# Designing a nanobody against TrbC

The target is TrbC, a type-F conjugative transfer system pilin assembly protein from Glaesserella parasuis.

Target sequence: MSSSVYAKEFKATEPLNLSENEMAYFVSFSIPEQQIVTLIKAAERRNIPIYLNGLVKNDMGATAKAILYLAQKYDIKGVLVDPVRFQHYGINAVPALVKKCGDKFDLVVGNVDIDYALELIRTEGDCK

Starting nanobody, numbered sequentially: QVQLVESGGGLVQPGRSLRLSCAASGYTFSGNIVAWYRQAPGKQRELVASIDSDGSTDYADSVKGRFTISRDNGKNTVYLQMNSLKPEDTAVYYCNVNFGRYWGQGTQVTVSS

Modelled complex:
Amino acid sequence: MSSSVYAKEFKATEPLNLSENEMAYFVSFSIPEQQIVTLIKAAERRNIPIYLNGLVKNDMGATAKAILYLAQKYDIKGVLVDPVRFQHYGINAVPALVKKCGDKFDLVVGNVDIDYALELIRTEGDCK
Amino acid sequence: QVQLVESGGGLVQPGRSLRLSCAASGYTFSGNIVAWYRQAPGKQRELVASIDSDGSTDYADSVKGRFTISRDNGKNTVYLQMNSLKPEDTAVYYCNVNFGRYWGQGTQVTVSS
Repeated sequence: MSSSVYAKEFKATEPLNLSENEMAYFVSFSIPEQQIVTLIKAAERRNIPIYLNGLVKNDMGATAKAILYLAQKYDIKGVLVDPVRFQHYGINAVPALVKKCGDKFDLVVGNVDIDYALELIRTEGDCK
Repeated sequence: QVQLVESGGGLVQPGRSLRLSCAASGYTFSGNIVAWYRQAPGKQRELVASIDSDGSTDYADSVKGRFTISRDNGKNTVYLQMNSLKPEDTAVYYCNVNFGRYWGQGTQVTVSS
């Protein structure tokens, strides 16, 4: 589920510092709590940064409280806000995993295990 | 590797001021939200103040009018000016970038007569 993304952009992502071989995981709080926590922890175990498209209710305080709630309850460390990365990789649905290699990247969309997504990239992708 | 270093804490009397600093390596503050949090003994960590890339700020009600968050992008540093300190401001203070996973050791602020 993700409501339509529109022009209300979060400004806090300049400059965009893309490495040649980054991995990035994209989520939204529209994903049910139990599911999003499982996804965040899987990404954290693999040292993959996790990104949101914008602020909760366009409010820094609400966003901080939502993330602190998950951190305290489930022992997650944090989730970044980076709408520019969403735009750069053309992320229109979450969860999504990106693996970048040089000028190319692979994108896997859907609520699948990260290991499964990485295996799909290895067998079918450009960034094996 | 991203590292965050908080500094400027100390023991002060009520009514005095302190200025906290947050420096980052391996990550830039420019273009990112930076926030100060605090955690008092036996309490959960709470948001104190936040600042967006355009300079917009937000404050917890308990510190409005006394604390000021500011940023110096040229020095990749964010500050928390804490005036009119009260004993209830006693806590370890942490900065955090973009709500992310990296946390420093924090800096202790103790307000006691």

Every structure and binding outcome here is computed, not measured.

## Serine 50 to lysine and aspartate 58 to glutamate

In the binder's CDR2, Ser50 rests against target Met60, and Asp58 sits near the like-charged target Asp59. This pair versus the starting design: far weaker in prediction, with no reliable docking. Lysine may crowd the methionine, and glutamate keeps the negative charge, but their effects cannot be separated.

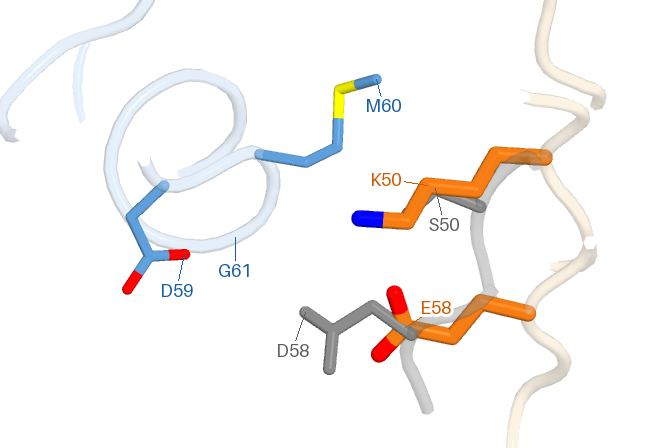
Serine 50 to lysine and aspartate 58 to glutamate near target Asp59, Met60 and Gly61, with old side chains gray, new ones orange and target residues blue. Throughout, dashed lines are the polar contacts of just the one model drawn; the text counts only contacts that most of the models share.

## Threonine 28 to aspartate and asparagine 98 to serine

Thr28, in CDR1, grazes target Asn17. Asn98, in CDR3, lies against the target strand at Leu80 and Val81 and hydrogen-bonds to the Val81 backbone. By the model's reckoning, this is a much weaker binder than the starting design, and its placement is uncertain. Serine may be too short to reach that backbone, though Asp28 could also be responsible.

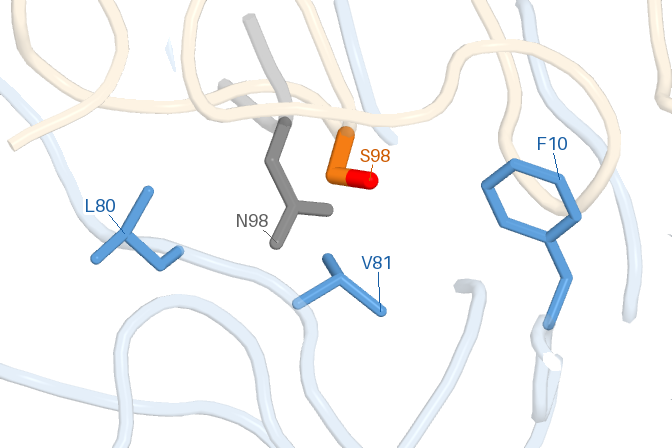
Asparagine 98 to serine, with target Phe10, Leu80 and Val81.

## Serine 56 to aspartate

Ser56, in CDR2, only skims target Met60. Against the starting design, aspartate likely wins on binding, and this becomes the working design. Asp56 is just as peripheral, while over in CDR1, Thr28 gains a backbone hydrogen bond to target Asn17. The local contacts do not explain the gain.

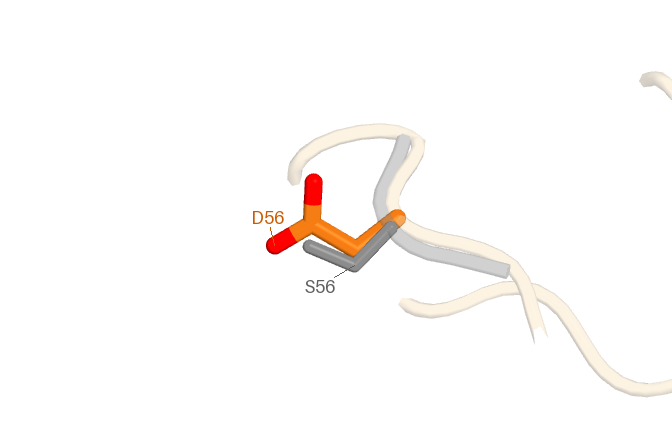
Serine 56 to aspartate, with no target residue close enough to draw.

## Asparagine 98 to phenylalanine and arginine 101 to glycine

Both are in CDR3. Asn98 bonds to the target's Val81 backbone, while Arg101 contacts target Asn47 and Lys77 and bonds to the Asn47 backbone. The variant is predicted to bind far less strongly than the working design and finds no convincing position. Phenylalanine cannot make asparagine's side-chain hydrogen bond, and glycine removes the arginine side chain entirely, so either could matter.

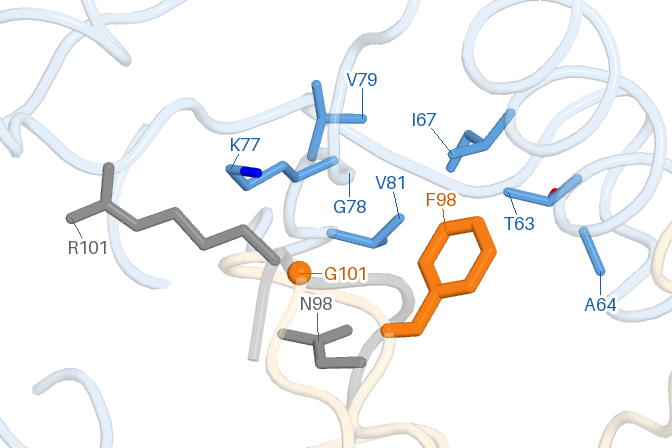
Asparagine 98 to phenylalanine and arginine 101 to glycine, overlaid on the earlier pose near target Ile67, Lys77 and Val81.

## Aspartate 58 to asparagine

This mutation neutralizes the binder's Asp58, the neighbor of target Asp59. The computed effect on binding is severely detrimental, leaving no trustworthy complex. Removing a charge repulsion would ordinarily help, and the contacts do not reveal why aspartate is preferred.

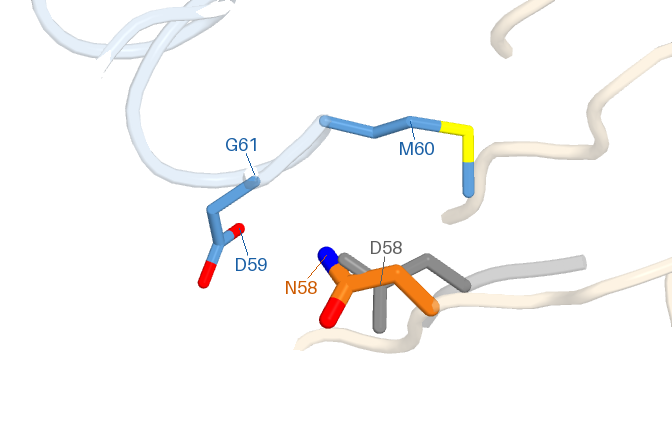
Aspartate 58 to asparagine, with target Asp59, Met60 and Gly61.

## Glycine 100 to alanine

Gly100, in CDR3, runs lightly along the target from Lys77 to Leu80. Adding alanine is expected to make binding much weaker. Ala100 stays in light contact, but the Thr28 bond to target Asn17, the Arg101 packing with target Asn47 and the Trp103 bond to the target's Lys77 backbone all go. The loop may need glycine's small size or backbone freedom to lie along this strand.

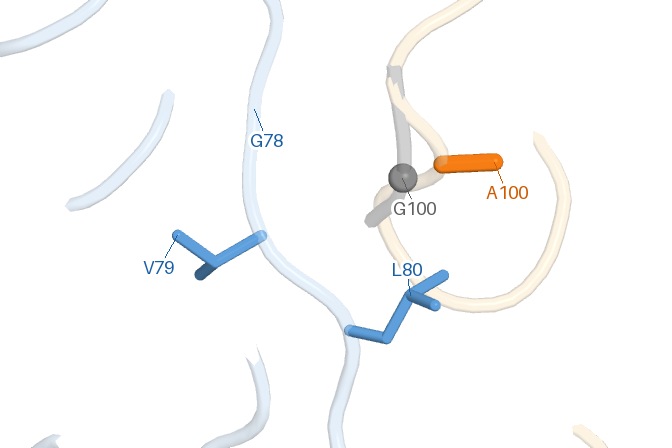
Glycine 100 to alanine, with target Gly78, Val79 and Leu80.

## Valine 97 to proline

Val97, in CDR3, just brushes target Leu80. Proline versus the working design: equivalent in prediction, so valine stays. Pro97 makes the same light contact, while binder Phe99 picks up target Met60 and Arg101 picks up target Pro49. The backbone here apparently tolerates the ring without benefiting.

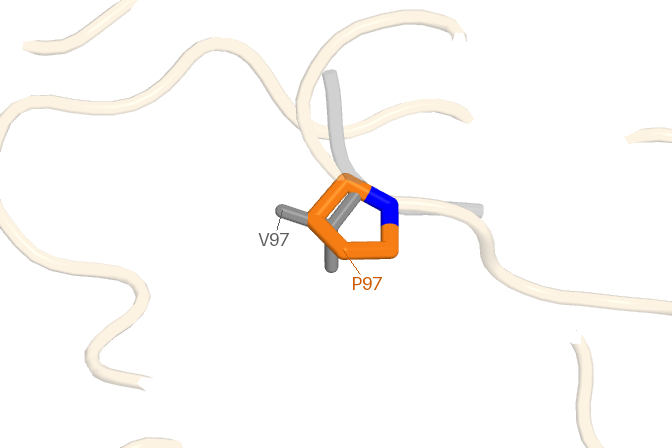
Valine 97 to proline, with no target residue near enough to show.

## Asparagine 32 to leucine and arginine 101 to lysine

Asn32, in CDR1, grazes target Leu16 and Asn17, and Arg101 reaches target Asn47 and Lys77. The model makes this variant a far weaker binder than the working design. Leu32 does settle against Leu16, but Lys101 gives up Asn47 and merely skims Lys77, and binder Trp103 loses its bond to the Lys77 backbone. Keeping the positive charge seemingly cannot preserve arginine's contacts, although Leu32 may share the blame.

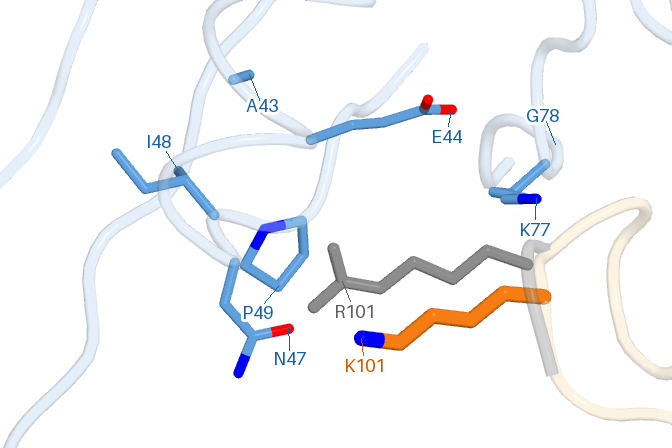
Arginine 101 to lysine, with target residues including Glu44, Asn47 and Lys77.

## Asparagine 98 to isoleucine

Here Asn98, which contacts target Leu80 and Val81, changes alone. Against the working design, isoleucine likely loses heavily on binding, with no dependable docking. The neighbors are hydrophobic, but asparagine's bond is to the backbone. A correctly sized polar side chain probably matters, which would also fit the serine and phenylalanine designs.

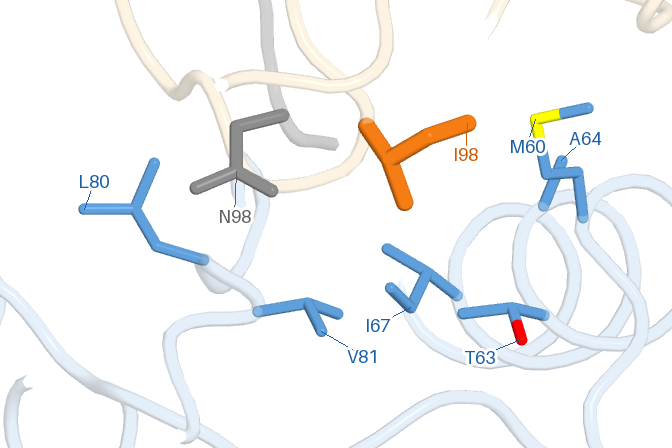
Asparagine 98 to isoleucine, overlaid on the earlier pose near target Met60, Leu80 and Val81.

## Serine 50 to arginine

Ser50, beside target Met60, now changes on its own. The arginine variant is predicted to bind far less strongly than the working design and cannot be placed with confidence. As with lysine, a long, charged side chain probably fits poorly against the methionine, despite the acidic target Asp59 nearby.

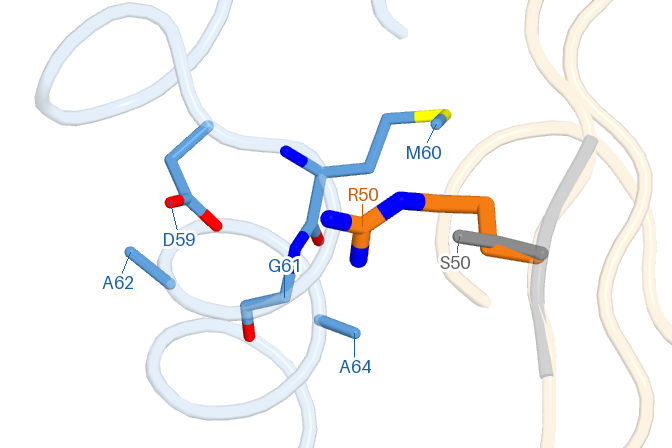
Serine 50 to arginine, overlaid on the earlier pose near target Asp59, Met60 and Ala64.

## Arginine 101 to leucine

Arg101 contacts target Lys77 and bonds to the target's Asn47 backbone. The computed effect of leucine on binding is strongly favorable, and the working design now carries Asp56 and Leu101.

The pose shifts. Leu101 nestles among target Ile67, Ala71, Ile76, Lys77 and Val79, making a main-chain hydrogen bond with Val79. Binder Gln1, Val2 and Gly31 gain contacts with target Asn17, Leu16 and Lys11, respectively, while Tyr27 and Thr28 release Asn17 and Arg45 leaves target Leu68. Leucine probably succeeds by filling a hydrophobic pocket between helix and strand that neither arginine nor lysine occupied.

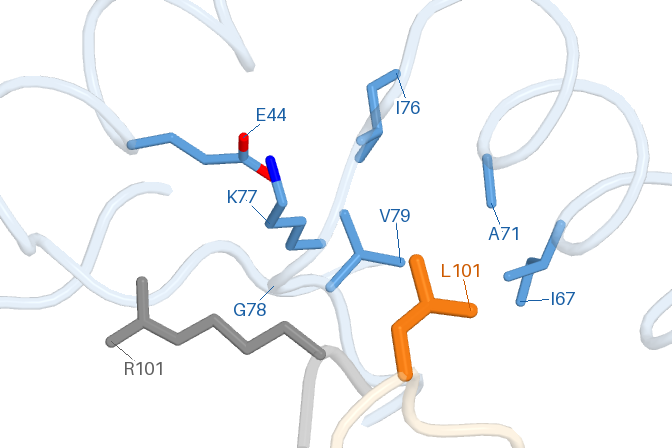
Arginine 101 to leucine, with target residues including Ile67, Ala71, Ile76 and Val79.

## Glycine 100 to alanine and leucine 101 to alanine

Gly100 skims target Val79 and Leu80, and Leu101 fills the neighboring pocket. These mutations are expected to make binding much weaker, and no credible complex emerges. Ala101 probably leaves the pocket underfilled, but Ala100 was already costly alone in the earlier pose.

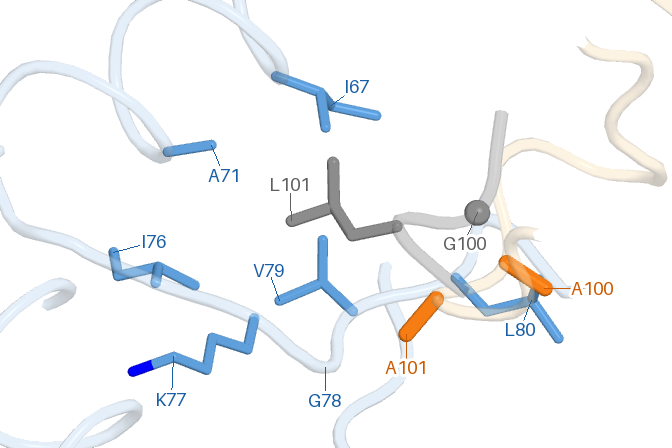
Glycine 100 and leucine 101 to alanine, overlaid on the earlier pose near target Ile67, Ile76, Val79 and Leu80.

## Aspartate 52 to asparagine and aspartate 58 to glycine

Both CDR2 aspartates sit near target acids. Asp52 touches Glu9, while Asp58, near Asp59, now contacts Met60 and bonds to the Gly61 backbone. This pair versus the working design: far weaker in prediction, without a reliable pose. Losing Asp58's contacts may outweigh any relief of repulsion, though Asn52 is not tested separately.

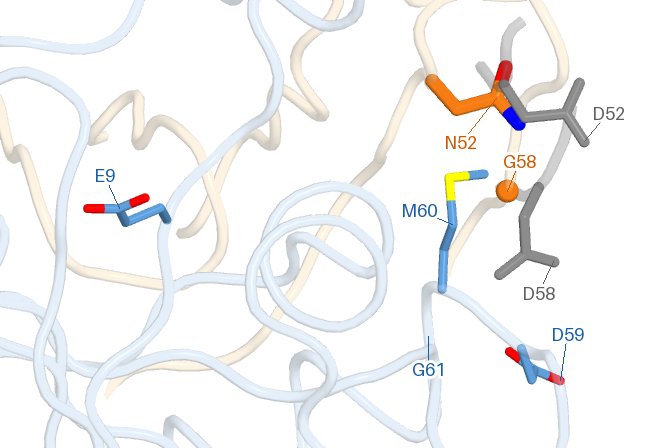
Aspartate 52 to asparagine and aspartate 58 to glycine, with target Glu9, Asp59, Met60 and Gly61.

## Serine 50 to proline and tyrosine 102 to histidine

Ser50 adjoins target Met60, and Tyr102, in CDR3, touches target Gly78 and bonds to its backbone. By the model's reckoning, this is a stronger binder, and both mutations join the working design.

Pro50 keeps the Met60 contact, whereas His102 only brushes target Lys77 and Gly78. Binder Arg45 gains a backbone bond to target Gln72 and Phe99 gains target Ile67, while Gln1 lets go of target Asn17, and Ser53 and Asp54 of target Lys8. Compact, nonpolar proline plausibly suits methionine, but neither mutation can be credited alone.

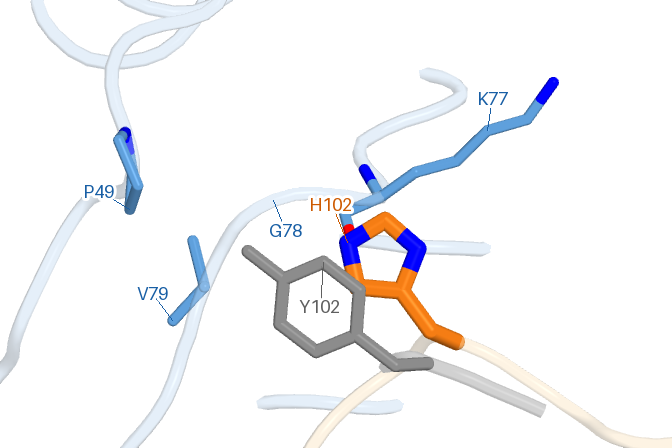
Tyrosine 102 to histidine, with target Pro49, Lys77, Gly78 and Val79.

## Phenylalanine 99 to isoleucine

Phe99, in CDR3, sits among target Leu55, Met60, Thr63, Ala64, Ile67 and Val81. Against the working design, isoleucine likely loses on binding by a wide margin. Ile99 keeps the helix contacts but misses Leu55 and Val81, and binder Leu47 newly touches target Gly61. The aromatic ring's reach seems necessary to span this pocket.

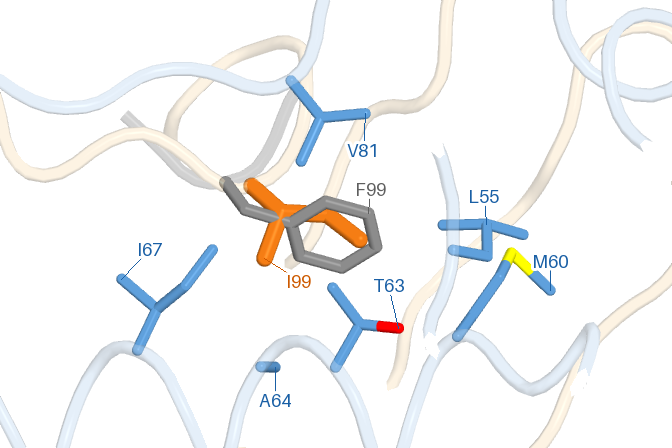
Phenylalanine 99 to isoleucine, with target residues including Leu55, Met60, Ile67 and Val81.

## Leucine 101 to asparagine

Leu101 contacts target Ile67, Ala71, Ile76 and Lys77. The asparagine variant is predicted to bind less strongly than the working design, so leucine stays. Asn101 lies against Lys77 and target Gly78, bonding to the Gly78 backbone. That bond apparently does not repay the lost hydrophobic packing.

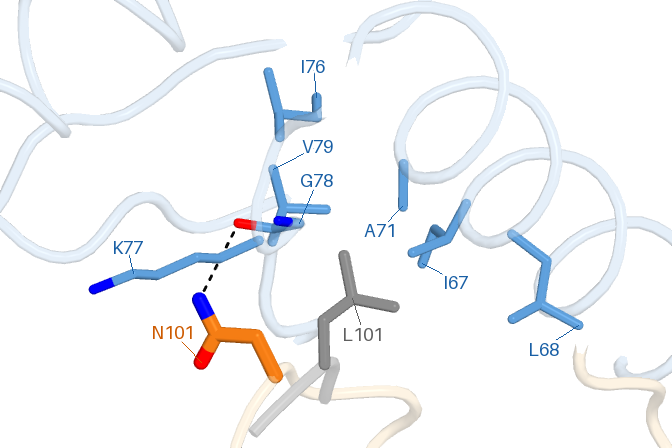
Leucine 101 to asparagine, with target residues including Ile67, Ile76, Lys77 and Gly78.

## What the predictions favor against TrbC

The best design carries Pro50, Asp56, Leu101 and His102. It is predicted to bind far better than the start, with a confidently modelled interface.

Final sequence: QVQLVESGGGLVQPGRSLRLSCAASGYTFSGNIVAWYRQAPGKQRELVAPIDSDGDTDYADSVKGRFTISRDNGKNTVYLQMNSLKPEDTAVYYCNVNFGLHWGQGTQVTVSS

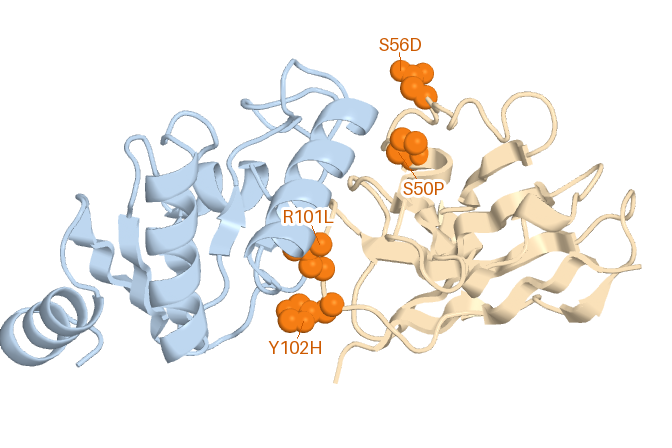
The final complex, with the target pale blue, the binder pale orange and the mutated side chains as orange spheres.

The predictions favor a CDR3 that follows the target's Val79 to Val81 strand and fills the hydrophobic space beside its helix. That means asparagine at 98 to bond with the Val81 backbone, phenylalanine at 99 to reach Leu55 and Val81, glycine at 100, and leucine at 101 against Ile67, Ala71 and Ile76.

Around this core, binder Ile33, Pro50 and Asp52 cover target Met60, and framework Tyr37, Gln44, Arg45 and Leu47 line the helix from Ala64 to Gln72. Binder Gly31 bonds with the main chain of target Lys11 and Ala12, and Asp54 forms a salt bridge with Lys11, though these supporting contacts are largely untested.

The predictions argue against long, basic side chains at binder position 50, polar or charged ones at 101, a smaller one at 99, and replacing Asn98 or Gly100. They also favor keeping Asp58, even beside the target's negatively charged Asp59.